# Fitting a Minibinder to an HPt Domain

A histidine sat on a helix of our target, with alanine and glycine a turn away, leaving a shallow surface beside it. The target was a histidine-containing phosphotransfer (HPt) domain protein from Caulobacteraceae.

Here is the target sequence: MTDPLAPLKARFRLRAAEDLERLERLWTEEPDSADIRRTVHDLAGSAGIFGHPALGEAALAIDDRYASGGHPEQPQMDLLLQRLREAAG

And here is the starting minibinder, 89 residues long: SRREEFEAVREASEELIELVKKLARELERGEVENLEAYIRAVRRELRKLRAEVRRAIKDPDWREEFYETLDEIFEVIARLAREAKAAAR

Computed backbone of the complex, before any changes:
Amino acid sequence: MTDPLAPLKARFRLRAAEDLERLERLWTEEPDSADIRRTVHDLAGSAGIFGHPALGEAALAIDDRYASGGHPEQPQMDLLLQRLREAAG
Amino acid sequence: SRREEFEAVREASEELIELVKKLARELERGEVENLEAYIRAVRRELRKLRAEVRRAIKDPDWREEFYETLDEIFEVIARLAREAKAAAR
């Protein structure tokens, strides 16, 4: 019995894989979709709980961009996607 | 600000991780003499953290995710405690 958080971390890994697939599709096909913003917002708040603070930071940067009335830049999205690949692992 | 709330999520996450480690160590050391009293104490500690989250994190999506995580952690710890007690027989 070493980590009661292990099952929740395992579930987050699966969620990260799903979010990665979702964002890759939406960013290519529907870059203005509100589902991108929603996905990013949820990741910003949750990734640190499950041991992925770098993912959380990447998501927060994009979330802040949306909050300022902007749109994510390609490098910001590329970084987020890379952090998701790492988390999905 | 969004950065301030993000940092509050990180701080609450660190507190949660440390609390979980403490509770897990108590189980590993066999310090659970009364199963029901232990479970009540776990619930009490998680409720204290829930109250801190309510005060520090105002984003409703981030707050709700943390609450759900606390509830799931309680169920995991309670199950592990019951299993540990049964195994000691």

Every structure I describe was predicted, and every binding outcome was computed from those structures rather than measured. Each design was compared with the parent sequence, meaning the best one up to that point.

## 1. R10W and T69N

We begin with R10W and T69N, which in the model appeared to impair binding. Binder Arg10 had formed a salt bridge with target Glu57; tryptophan instead lay against Gly48 and Pro53. Binder residue 69 left target Phe50 for Leu8 and Ile49, nonpolar company that may suit an amide poorly. Neither mutation was kept.

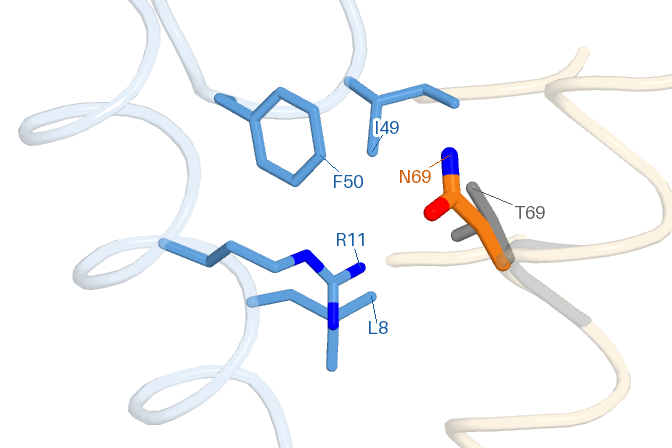
T69N, with the old side chain gray, the new one orange, and target Leu8, Arg11, Ile49 and Phe50 blue. The close-ups each come from a single predicted structure, whose polar contacts are dashed; only those that persist from model to model count as bonds in the text.

## 2. A24G and W62M

Predicted affinity after A24G and W62M turned out far lower. Binder Ala24 had touched target Pro4, while binder Trp62 had covered His41, Ala44 and Gly45 and hydrogen-bonded to the His41 backbone. No reliable pose emerged, but methionine cannot donate that bond, and glycine tends to loosen helices.

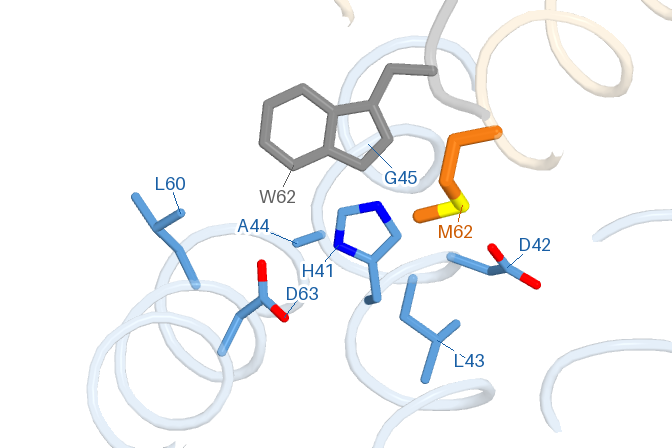
W62M, laid onto the earlier design's pose, near target His41, Ala44 and Gly45.

## 3. E36A and E72D

The prediction flagged E36A with E72D as probably making no difference to affinity. Binder position 36 had no stable contact either way. Binder Asp72, though shorter than glutamate, kept the charge and the salt bridge to target Arg11, and also touched Leu8. The parent sequence stayed.

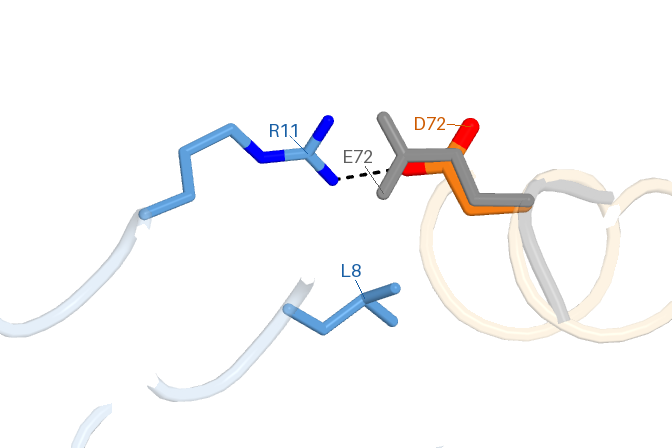
E72D beside target Leu8 and Arg11.

## 4. E72D and I73L

E72D with I73L yielded a binder predicted to grip more firmly than the parent sequence. Binder Asp72 again met target Arg11 and Leu8, while residue 73 moved from target Leu5 and Leu8 to Pro4 and Leu5. Elsewhere, binder Val76 reached target Pro7, Leu80 reached target Thr2, and Trp62 added hydrogen bonding to His41.

Since E72D had appeared in a neutral design, I suspect leucine's shape suited this nonpolar patch, though it was never tested alone. Both mutations were carried forward.

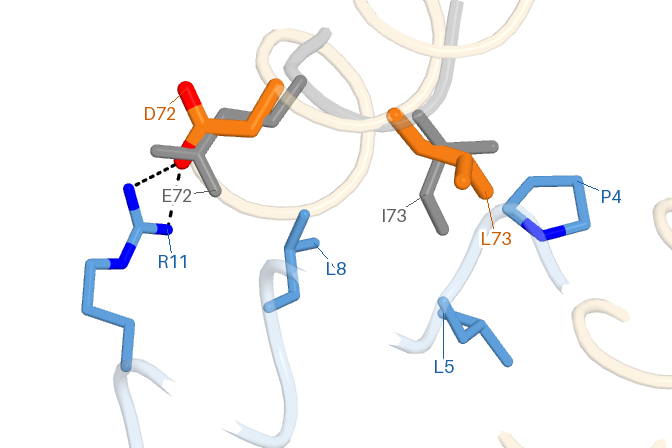
I73L and E72D with target Pro4, Leu5, Leu8 and Arg11.

## 5. D59S and L80A

Next came D59S and L80A, and the result was a much looser predicted binder. Binder Asp59 had hydrogen-bonded to target His41, which serine only grazed, and neighboring Asp61 lost its hold on that histidine too. Binder Ala80 gave up leucine's packing against target Thr2 and Pro4. Either shortening could have been responsible.

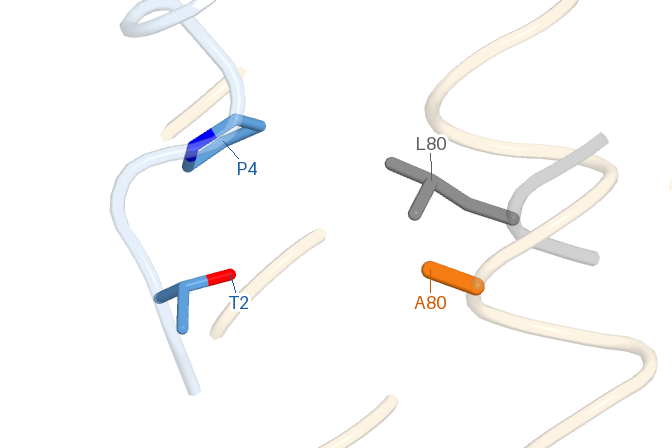
L80A near target Thr2 and Pro4.

## 6. R10W and W62M

Modeled together, R10W and W62M appeared to impair binding severely. Binder position 10, without a lasting contact in this parent sequence, now met target Gly48, Gly56 and Glu57. Binder Met62 still touched His41 and Gly45 but lost Ala44 and the hydrogen bonding. The added packing apparently could not make up for the missing ring.

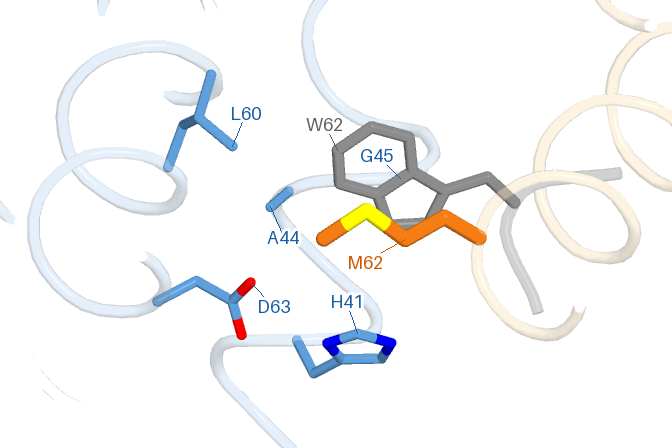
W62M beside target His41, Ala44 and Gly45.

## 7. K21E and W62M

Computed affinity following K21E and W62M came out far lower. Binder Lys21 had made no persistent contact, so suspicion fell on removing Trp62 from target His41. The complex was too uncertain to read new contacts from.

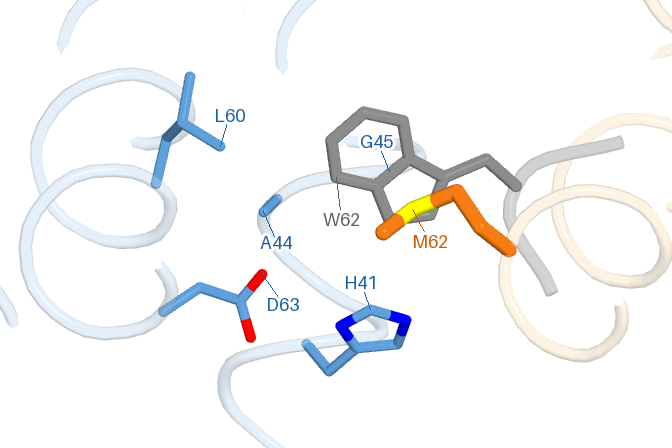
W62M with target His41, Ala44, Gly45, Leu60 and Asp63.

## 8. S13F and L73H

S13F with L73H was flagged for a possible large loss of predicted affinity. Binder Ser13 had rested against target Ile49, and Leu73 against target Pro4 and Leu5. Phenylalanine may have crowded the first spot, or histidine been too polar for the second; without a trustworthy pose, both remained guesses.

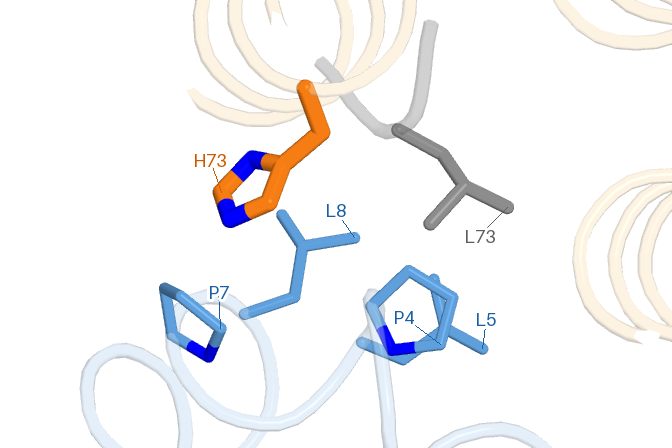
L73H among target Pro4, Leu5, Pro7 and Leu8.

## 9. W62Q and T69N

W62Q and T69N gave a binder expected to hold far less firmly, and it could not be placed reliably. Binder Trp62 had covered the surface by target His41, and Thr69 had touched target Phe50. Glutamine can donate hydrogen bonds but lacks a broad, flat face, which may have mattered, although T69N was also suspect.

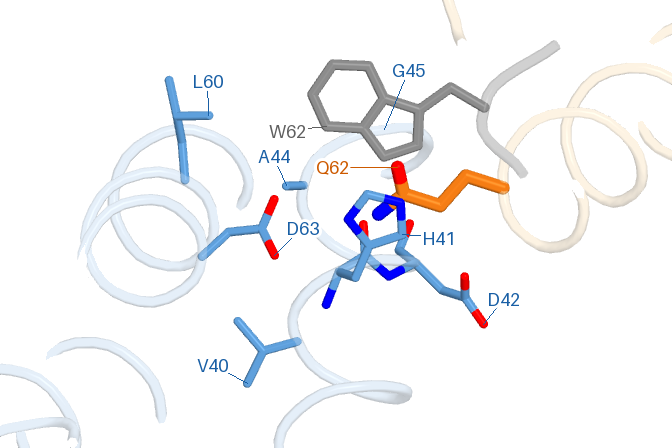
W62Q, laid onto the earlier design's pose, near target His41, Ala44 and Gly45.

## 10. F6V and A24Y

The pair evaluated here was F6V and A24Y, and predicted binding was much looser. Binder Phe6 had spanned target Gly56, Glu57 and Leu60; valine reached only Leu60. Binder Ala24 had brushed target Met1 and Thr2, whereas tyrosine pressed against Thr2 and Pro4, and binder Leu73 lost Pro4. Perhaps one side chain was too small and the other too large.

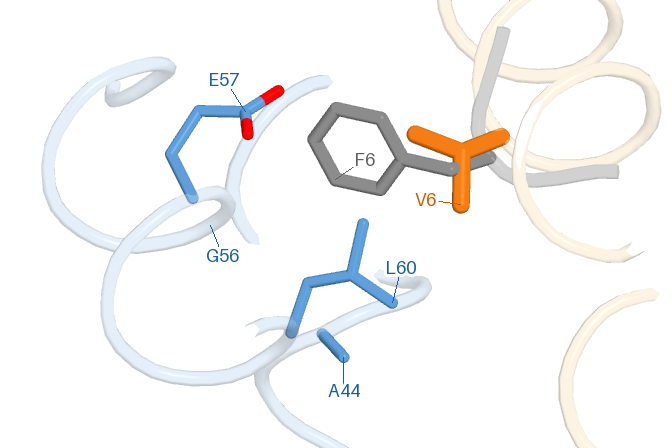
F6V facing target Ala44, Gly56, Glu57 and Leu60.

## 11. F6I and A24Y

In the model, F6I with A24Y appeared to weaken binding greatly. The binder shifted, with Ile6 lying on target His41, Ala44 and Gly45, away from phenylalanine's patch, and Tyr24 on target Met1 and Pro4. Binder Arg3 lost its salt bridge to target Glu57. Because A24Y accompanied both Phe6 replacements, I cannot separate their effects.

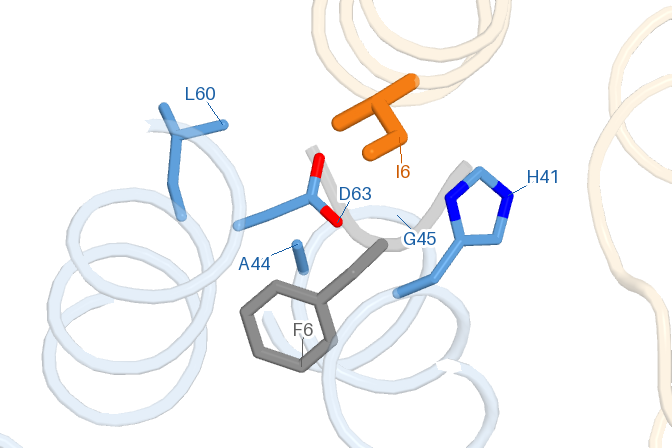
F6I, with the old binder laid onto the new pose, near target His41, Ala44, Gly45 and Leu60.

## 12. I17R and K21E

Predicted affinity after I17R and K21E turned out higher. Binder Ile17 had only skimmed target Leu5, neither new side chain held a stable contact, and binder Ser13 lost target Ile49. The contacts did not explain the gain. Opposite charges a helical turn apart might have steadied the binder, but that is conjecture. Both mutations joined the parent sequence.

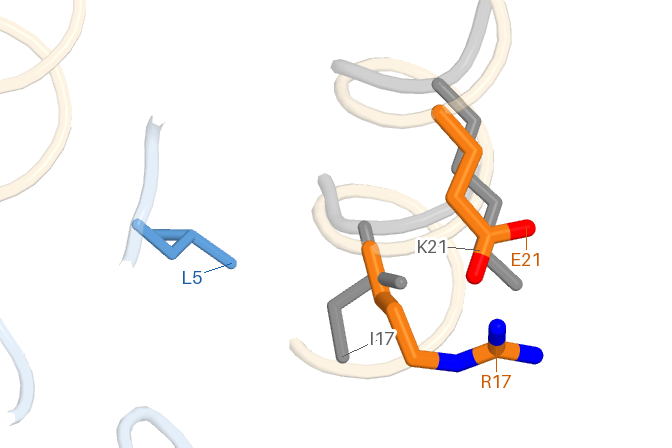
I17R and K21E with target Leu5.

## 13. R10W and W62M

On the new parent sequence, R10W with W62M drew a flag for a possible steep drop in computed affinity. Binder Trp10 spread over target Gly48, Pro53, Gly56 and Glu57, where arginine had made only glancing contact. But the pose moved, and binder Met62 retained just its packing against His41, again suggesting that methionine could not replace the ring.

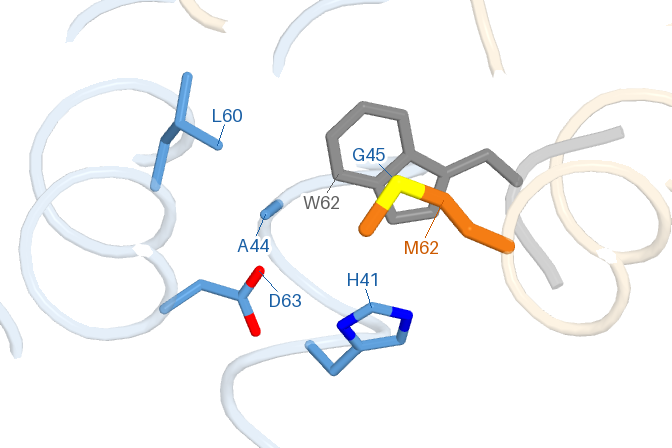
W62M near target His41, Ala44, Gly45 and Leu60.

## 14. R10W and E11R

R10W with E11R produced a binder predicted to grip about as firmly as the parent sequence, which was retained. Binder Trp10 settled against target Gly48 and Pro53, while position 11 stayed out of contact. Tryptophan thus seemed tolerable here, pointing to W62M as the likelier culprit in designs 6 and 13.

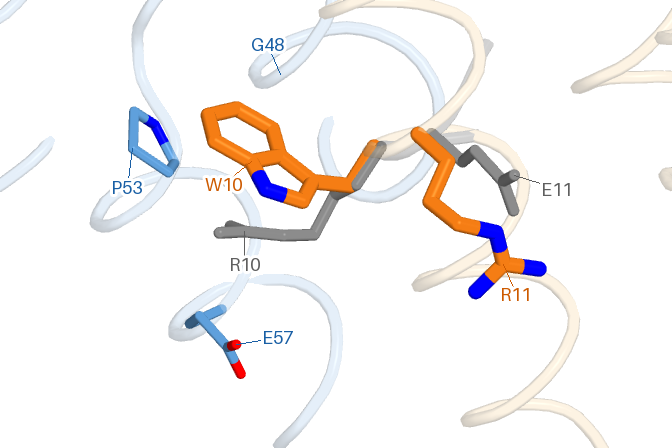
R10W and E11R with target Gly48, Pro53 and Glu57.

## 15. T69N and R79S

With T69N and R79S under evaluation, the modeled binder was far looser. Binder Asn69 kept target Phe50, added Leu8 and hydrogen-bonded to Arg11, yet binder Trp62 lost some hydrogen bonding to His41. Binder position 79 made no lasting contact in either form. Burying an amide may have been costly, though the contacts alone did not explain so large a drop.

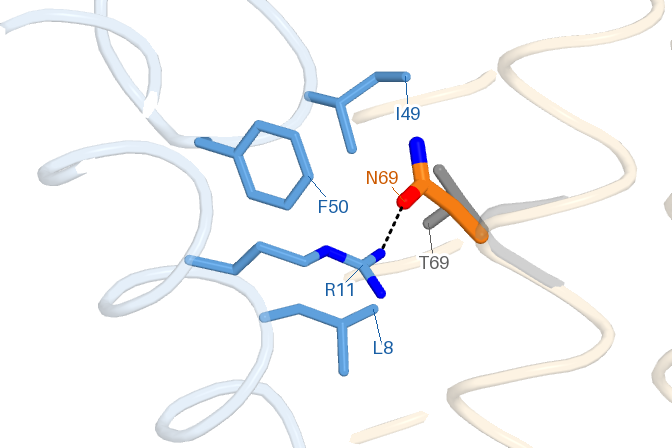
T69N among target Leu8, Arg11, Ile49 and Phe50.

## 16. V20I and R89A

When V20I and R89A were modeled, binding appeared badly impaired. Binder Ile20 touched target Pro4 and Leu5 just as valine had, and the binder's terminal position 89 was out of contact before and after. Crowding by the extra carbon was possible, but the contacts offered no explanation.

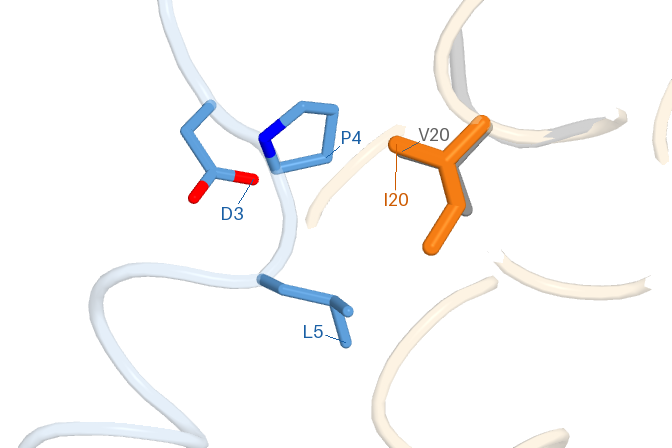
V20I beside target Asp3, Pro4 and Leu5.

## 17. E28S and W62V

Expected affinity following E28S and W62V was far lower, and no dependable pose emerged. Binder Glu28 had leaned on target Met1. At binder position 62, valine offered neither tryptophan's reach across target Ala44 and Gly45 nor its hydrogen bonding to His41, plausibly the greater loss.

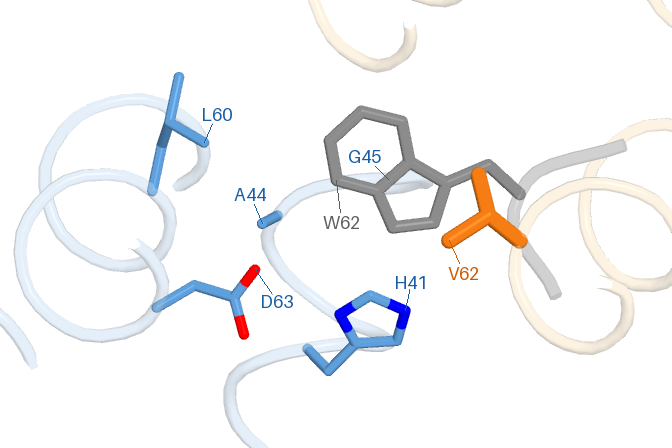
W62V with target His41, Ala44 and Gly45.

## What this target wants

The best sequence was design 12, which carried I17R, K21E, E72D and I73L and was predicted to bind far better than the start, with a confidently modeled interface.

Here is that sequence: SRREEFEAVREASEELRELVEKLARELERGEVENLEAYIRAVRRELRKLRAEVRRAIKDPDWREEFYETLDDLFEVIARLAREAKAAAR

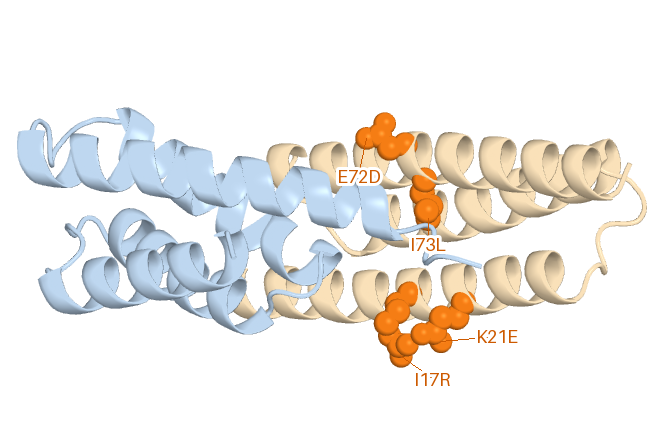
The final complex, with the target pale blue, the binder pale orange, and side chains that differ from the start as orange spheres.

Above all, the predictions favored tryptophan at binder position 62, covering target Ala44 and Gly45 and hydrogen-bonding to His41, with binder Asp59 and Asp61 alongside. They also appeared to favor an aromatic ring at binder position 6, over target Gly56, Glu57 and Leu60.

Around target Pro4, they favored closely fitted aliphatic side chains: binder Val20, Ala24, Leu73, Val76, Ile77 and Leu80. Binder Thr69 met target Phe50, while acids at binder positions 65 and 72 paired with target Arg15 and Arg11, respectively. Binder Arg17 and Glu21 were favored together, despite making no stable target contact.

The predictions argued against replacing Trp62 and, less certainly because mutations came in pairs, against shrinking Phe6 or Leu80, placing asparagine at 69, or adding bulk or polarity against target Pro4.